# Designing a minibinder against an Enterocloster HTH gntR-type domain-containing protein

Target sequence: MNENVVESIYNKMVESITNGQWAAGSKIPTENELAKTYQVSRSSVRQAISRLKALGLLESRQGSGTVIKKSGISATLSDIIPTIMFEIEDNLQIFEFHKGIQIECAKLACLRYTDEQMEQLMFHSRKMNEYYSDDNRNRAIFHDLECHKTICEMSGNLMFVRATEIIYQRLEQCFFQICATFDYKESIVFHERLIAALKDRNPIFSSSVMEAHQWDTYQKFLNISKNSHRSP

Starting binder: SNEIVQLFDLLRFPVMMRAKGKLSKKTTLKAIKKTIVQGKANGAEKGAERLQKIADAVEADKLTQDNVDEMDQISDDVDKELQ

Modelled complex:
Amino acid sequence: MNENVVESIYNKMVESITNGQWAAGSKIPTENELAKTYQVSRSSVRQAISRLKALGLLESRQGSGTVIKKSGISATLSDIIPTIMFEIEDNLQIFEFHKGIQIECAKLACLRYTDEQMEQLMFHSRKMNEYYSDDNRNRAIFHDLECHKTICEMSGNLMFVRATEIIYQRLEQCFFQICATFDYKESIVFHERLIAALKDRNPIFSSSVMEAHQWDTYQKFLNISKNSHRSP
Amino acid sequence: SNEIVQLFDLLRFPVMMRAKGKLSKKTTLKAIKKTIVQGKANGAEKGAERLQKIADAVEADKLTQDNVDEMDQISDDVDKELQ
Repeated sequence: MNENVVESIYNKMVESITNGQWAAGSKIPTENELAKTYQVSRSSVRQAISRLKALGLLESRQGSGTVIKKSGISATLSDIIPTIMFEIEDNLQIFEFHKGIQIECAKLACLRYTDEQMEQLMFHSRKMNEYYSDDNRNRAIFHDLECHKTICEMSGNLMFVRATEIIYQRLEQCFFQICATFDYKESIVFHERLIAALKDRNPIFSSSVMEAHQWDTYQKFLNISKNSHRSP
Repeated sequence: SNEIVQLFDLLRFPVMMRAKGKLSKKTTLKAIKKTIVQGKANGAEKGAERLQKIADAVEADKLTQDNVDEMDQISDDVDKELQ
């Protein structure tokens, strides 16, 4: 009963935001004013406001009341991705998501990277090779992952950067297991080829090299997933 | 890249996972509903209306493979809508 009232108010407030009645960056009416307008309790209004804050559409500002946020897309993504990652038990499905992001990042990075970002990528690639040569797999893997994060940064898409960070928190142990089980040299070769492709500024070539790399890693992950089970 | 198009694109994964029974109805609906609000706020009104039909199918336990396949078209149409 109270939930139906809160849902109704929520929908009315969403309409006011989306139709421009309440402009981005402006203050919404007070809880008392909204309670009068909608003919509901202040408690119901507060609950609807709380839902809109959780969706990243509103924020409370000290001394200024509740305002409409200019953009809630980043907050929306930051909430959605972790929730999905924690519910999905199958790491193979998470890796498929990661693979798709990485391919698109390589394509965009090819068009958008700066010289500083390329130097950062080349630094991590060199350190990766150095630590592999010293049989220091943990440090080689760290720089491998930093290469992939740098490529996402080079894409200029903050959503891909955030998604990749969350995915790596989930998949870090899988990447260590792949590196422990399979020869790491192929990954080094793929990263060298990717850097060359990015320098060529050819987006199709860059995304194709990343796709080949991700396909190889995916097959290794699929092999580990088929052989790997949680102990009862 | 348009941020709202990227958000719609990311929805394919949770909708697909829901169709496979690997994501809860609650989490799937939360993701969809948040994207609808962002779509309306960012000029993707038609995309948001189509996504509402996906949400209705999830709510009613009537999500189909055709609905999952439609997600690709919704993302493409949002891209066109915003150009």

All structures here are computer models, and the effect of each mutation is inferred from prediction rather than measured.

1. The first mutant changes Asp9 to Gln in the binder's first helix, where the aspartate has no stable contact with the target. Predicted binding is improved, and this mutant becomes the current lead. Gln9 forms a hydrogen bond with target Asn157, while binder Leu10 and Ala41 gain packing against target Phe160 and Thr18, respectively. The longer, neutral amide probably reaches a partner that the short carboxylate cannot.

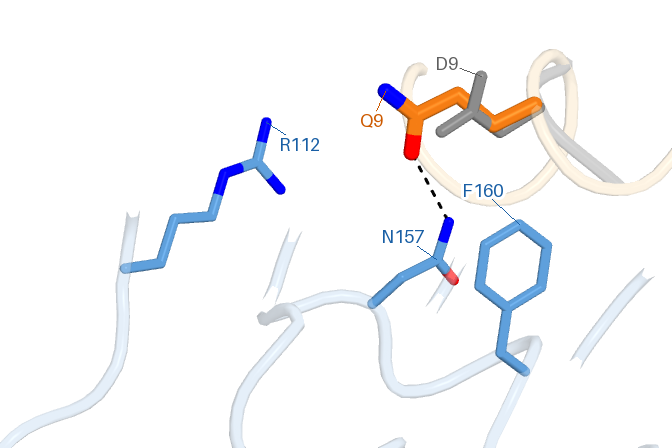
Asp9 to Gln near target Arg112, Asn157 and Phe160, with the old binder laid onto the new pose, the old side chain gray, the new one orange and target residues blue. Dashes in these pictures mark polar contacts in a single prediction; the description keeps to bonds found in a majority of the models.

2. Next comes Gln38 to His in the second helix. The glutamine hydrogen-bonds to target Ser71 and lies against Gly72, Ile73 and Thr76. The mutation is expected to reduce affinity and is dropped. His38 retains only the Thr76 contact, and binder Ala31 loses touch with target Ile80. A rigid ring may follow this surface less well than a flexible amide side chain.

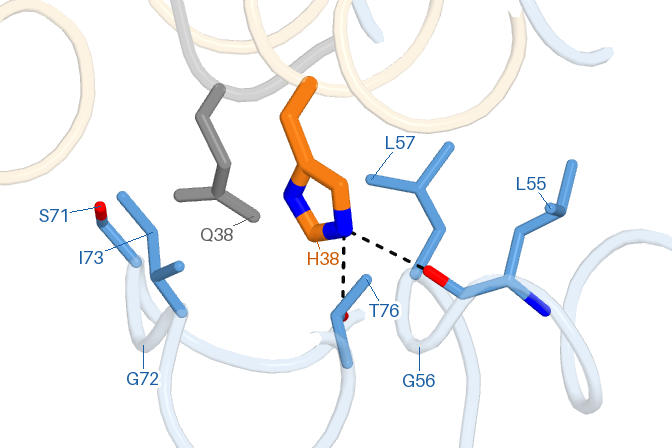
Gln38 to His, with target residues including Ser71, Gly72, Ile73 and Thr76.

3. Leu23 to Val alters the loop between the first two helices, where the leucine rests on target Ile84, Glu87 and Ile88. The mutant underperforms in silico, so leucine stays. Val23 reaches only Ile88. Valine is also hydrophobic, but it is shorter and branches next to the backbone, which likely suits this patch poorly.

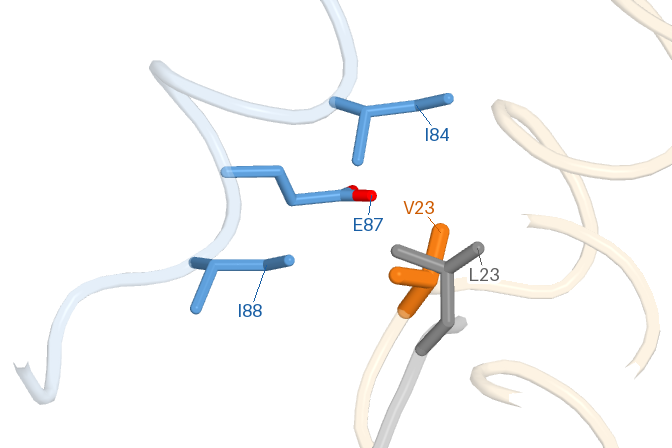
Leu23 to Val beside target Ile84, Glu87 and Ile88.

4. Gln38 to Tyr returns to the glutamine that contacts target Ser71, Gly72, Ile73 and Thr76. Predicted binding is reduced, and the current lead stands. Tyr38 hydrogen-bonds to target Thr76 and the Gly56 backbone, and packs against Leu57, Ile73 and Thr76. These contacts look favorable and do not readily explain the result. Both rings tried here give up Ser71 and Gly72, however, so glutamine may simply fit better.

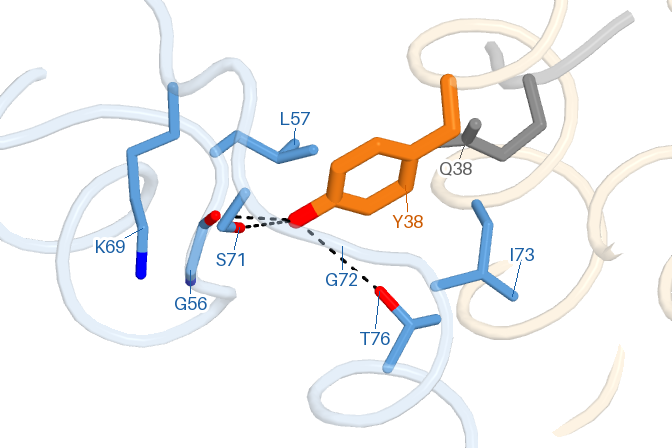
Gln38 to Tyr, with target residues including Gly56, Leu57, Ser71, Ile73 and Thr76.

5. Early in the first helix, Ile4 to Val trims a side chain that leans on target Ile73. Affinity is expected to fall, and the mutation is not kept. Val4 has no lasting target contact, although binder Gln6 gains a backbone hydrogen bond to target Asn157. Isoleucine's extra carbon seems to supply the reach needed to cover Ile73.

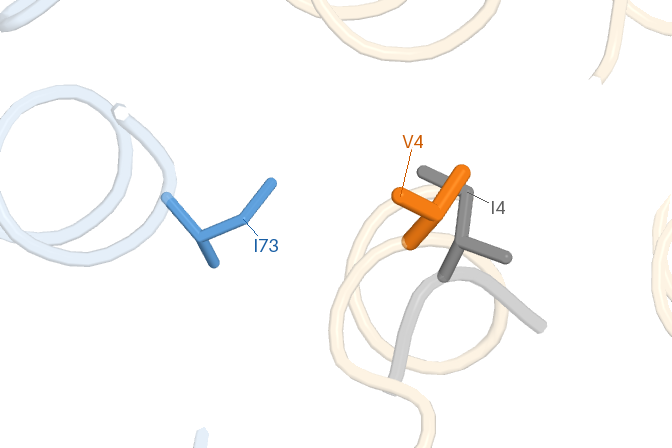
Ile4 to Val next to target Ile73.

6. Lys22 to Tyr replaces a loop residue that, in the current lead, only grazes target Ile88 and Gln93. Predicted binding is greatly improved, and the mutation is carried forward. Tyr22 lies against target Gln93 and Glu96 and hydrogen-bonds to Glu96. Polar side chains have nonpolar stems, and a broad ring probably covers these better than a mobile lysine does.

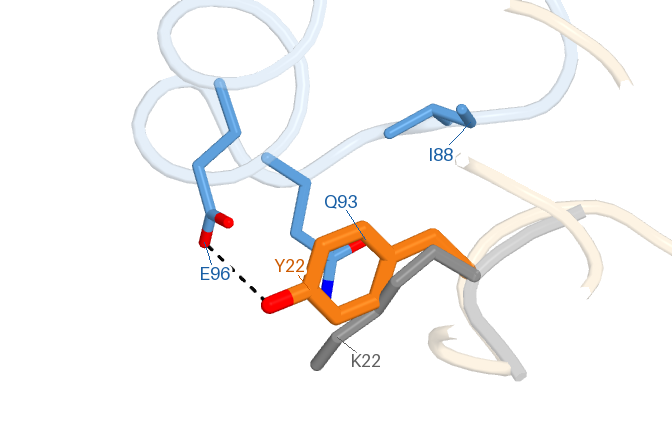
Lys22 to Tyr beside target Ile88, Gln93 and Glu96.

7. Leu10 to Glu changes a first-helix residue that sits against target Ile81 and Phe160. The mutant underperforms severely in silico and is discarded. No reliable bound structure emerges, so its contacts cannot be described. The likely cause is the cost of stripping water from a charged carboxylate and placing it among hydrophobic side chains.

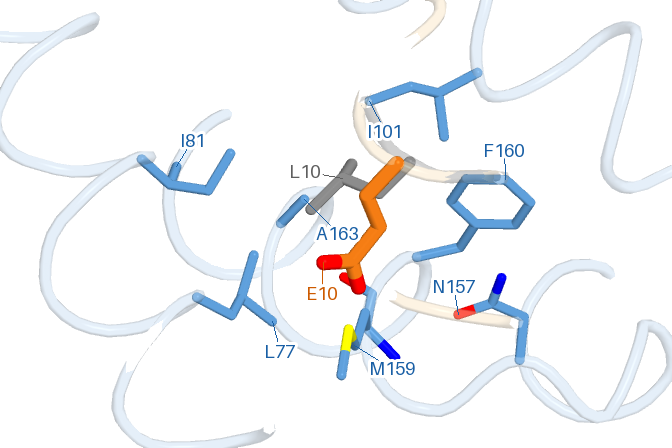
Leu10 to Glu, laid onto the earlier design's pose, with target residues including Leu77, Ile81, Met159 and Phe160.

8. In the second helix, Ala31 to Gly removes a methyl group that touches target Ile80. This is expected to reduce affinity sharply, so alanine is retained. Again, the binder cannot be placed on the target with confidence. Glycine loses the hydrophobic contact and also tends to destabilize helices; either effect could contribute.

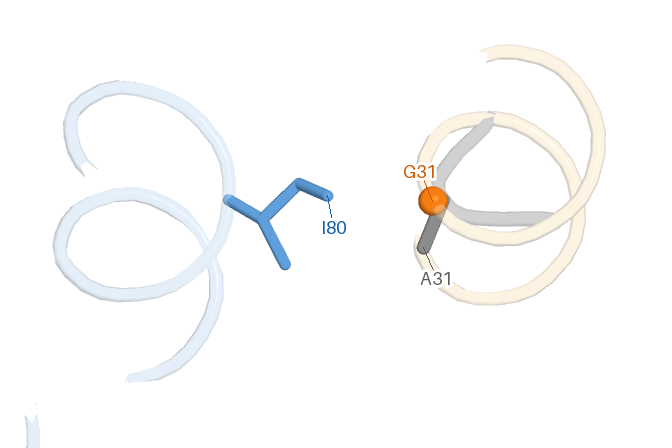
Ala31 to Gly, laid onto the earlier design's pose, next to target Ile80.

9. Leu23 to Ile swaps the loop leucine, now resting on target Ile84 and Ile88, for its isomer. Predicted binding is reduced, leaving the current lead in place. Ile23 keeps both partners, but contacts from binder Leu7 to target Met159 and from binder Met17 to target Gln93 disappear. Isoleucine, like valine, branches at the beta carbon, which suggests that shape matters here as well as size.

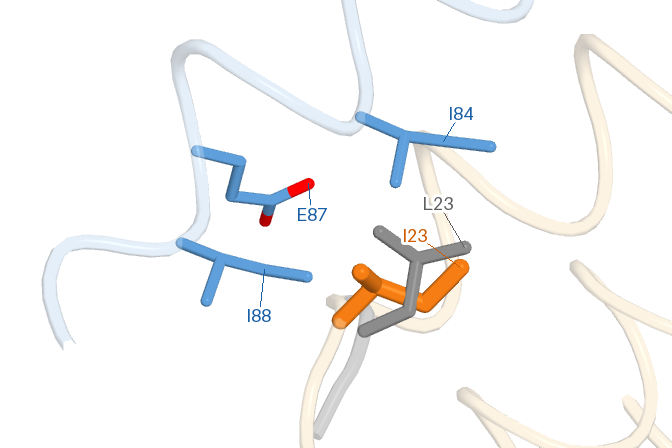
Leu23 to Ile beside target Ile84, Glu87 and Ile88.

10. Pro14 to Val replaces a first-helix proline that packs against target Ile84. Predicted binding is essentially unchanged, and proline stays. The valine only brushes Ile84. Binder Arg12 gains a salt bridge to target Glu104 but also approaches the like-charged Lys107, and a few packing contacts shift elsewhere. Gains and losses may roughly cancel.

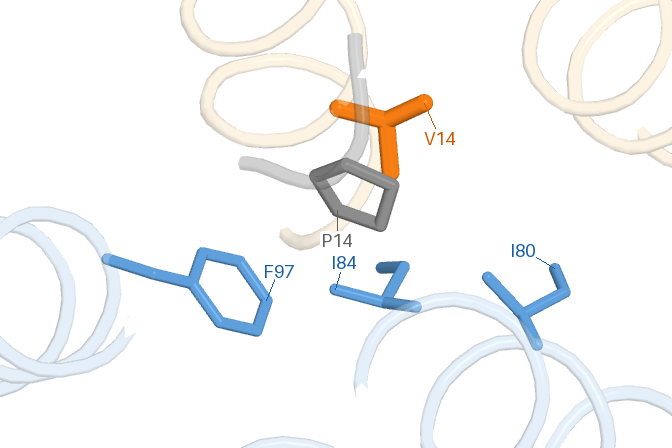
Pro14 to Val near target Ile80, Ile84 and Phe97.

11. Lys40 to Tyr alters a second-helix residue in marginal contact with target Val14 and Thr18. The mutant underperforms in silico and is set aside. Tyr40 packs against both residues, but binder Val37 loses target Val14, binder Ala41 loses Thr18, and binder Lys33 loses Leu55. The bulky ring appears to gain its contacts at its neighbors' expense.

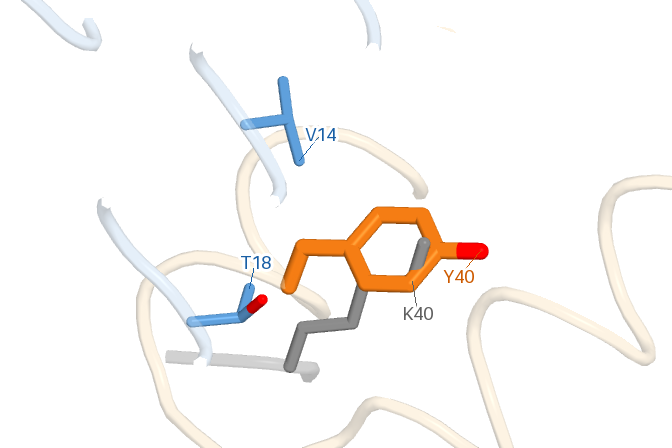
Lys40 to Tyr beside target Val14 and Thr18.

12. Leu10 to Phe revisits the leucine lying against target Ile81 and Phe160. The mutation is expected to enhance affinity and joins the current lead. Phe10 keeps both contacts and adds target Phe97 and Met159. Together with the glutamate mutant, this suggests a hydrophobic pocket with room for more than leucine.

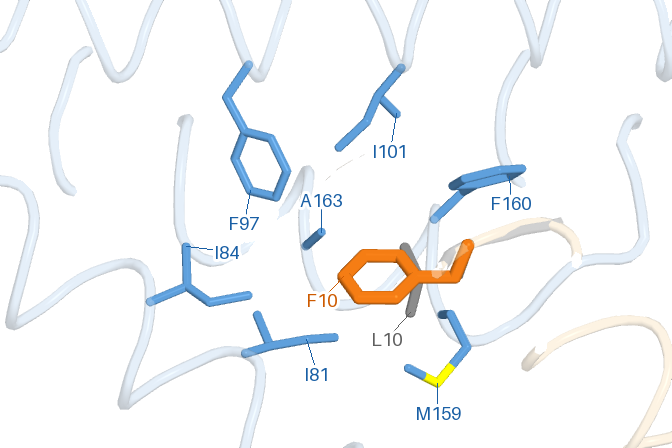
Leu10 to Phe, with target residues including Ile81, Phe97, Met159 and Phe160.

13. At the binder's N-terminus, Ser1 to Lys replaces a residue hydrogen-bonded to the backbone of target Gly156. The mutant performs about equally in silico and is not adopted. Lys1 makes no persistent target contact. Chain ends are often mobile, so the lost bond probably contributes little.

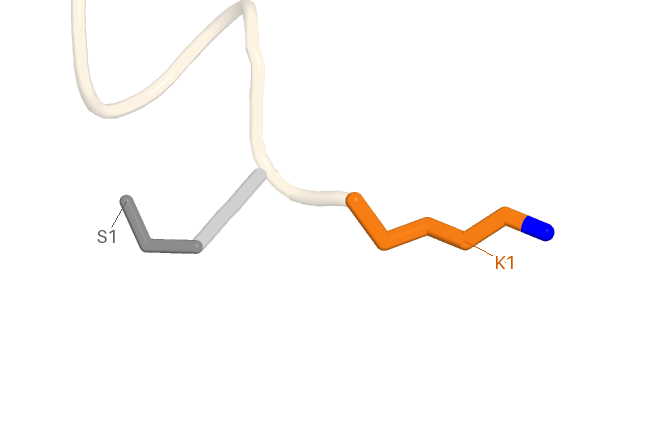
Ser1 to Lys, with the old binder laid onto the new pose and no target residue close enough to be drawn.

14. Tyr22 to Trp enlarges the ring that covers target Gln93 and Glu96 and hydrogen-bonds to Glu96. Expected affinity stays about level, and tyrosine remains. Trp22 preserves both packing contacts without the hydrogen bond, while binder Met17 shifts from target Gln93 to Ile84 and Ile88. Aromatic packing may therefore matter more here than the hydroxyl group.

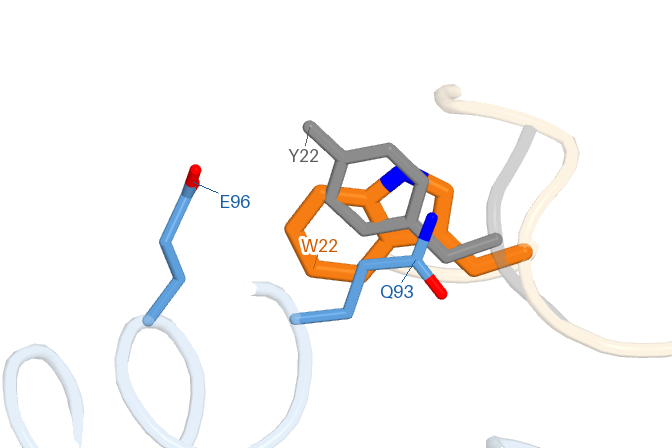
Tyr22 to Trp beside target Gln93 and Glu96.

15. Val37 to Ile lengthens a second-helix residue nestled against target Val14 and Leu57. Predicted binding is about the same, so valine is kept. Ile37 has the same two partners, and its added carbon apparently finds nothing further to cover.

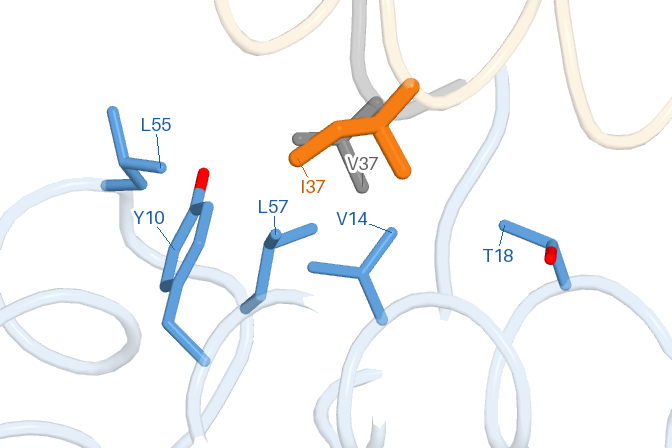
Val37 to Ile, with target residues including Val14, Leu55 and Leu57.

The best design overall is mutant 12, which carries Asp9 to Gln, Lys22 to Tyr and Leu10 to Phe. It far outperforms the starting binder in silico, and its interface is modelled with confidence.

Final binder: SNEIVQLFQFLRFPVMMRAKGYLSKKTTLKAIKKTIVQGKANGAEKGAERLQKIADAVEADKLTQDNVDEMDQISDDVDKELQ

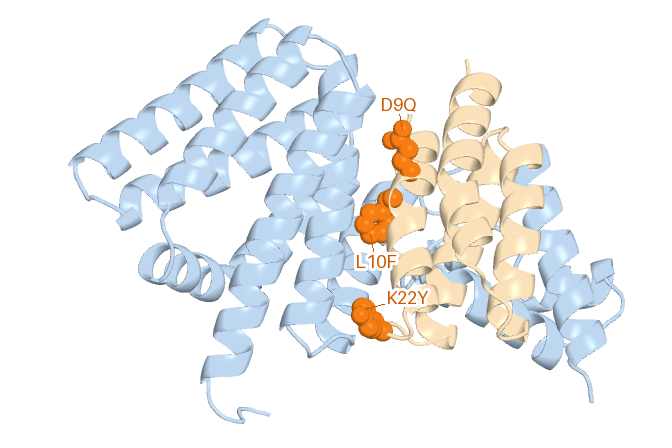
The whole final complex, with the target pale blue, the binder pale orange and the side chains that differ from the start as orange spheres.

Against this target, the predictions favor a hydrophobic center built on the binder's first helix. Position 10 does best with phenylalanine, set among target Ile81, Phe97, Met159 and Phe160, while binder Phe13 covers adjoining surface that includes Phe97 and Ile101. A neutral amide at position 9 reaches target Asn157, and isoleucine is preferred to valine at position 4.

In the binder's loop, the predictions favor an aromatic ring at position 22, over target Gln93 and Glu96, and leucine at position 23, against Ile84 and Ile88. In the second helix they favor alanine at 31, valine or isoleucine at 37, and glutamine at 38, although that glutamine's partners vary between models. Binder Ser24 and Thr27 hydrogen-bond to target Glu87, and binder Lys30 and Lys34 pair with target Asp79, but these positions remain untested.

The changes that the predictions disfavor most are a negative charge at binder position 10 and glycine at 31. Beta-branched residues at 23 and rings at 38 or 40 are also expected to reduce affinity, even where the new side chain makes contacts of its own.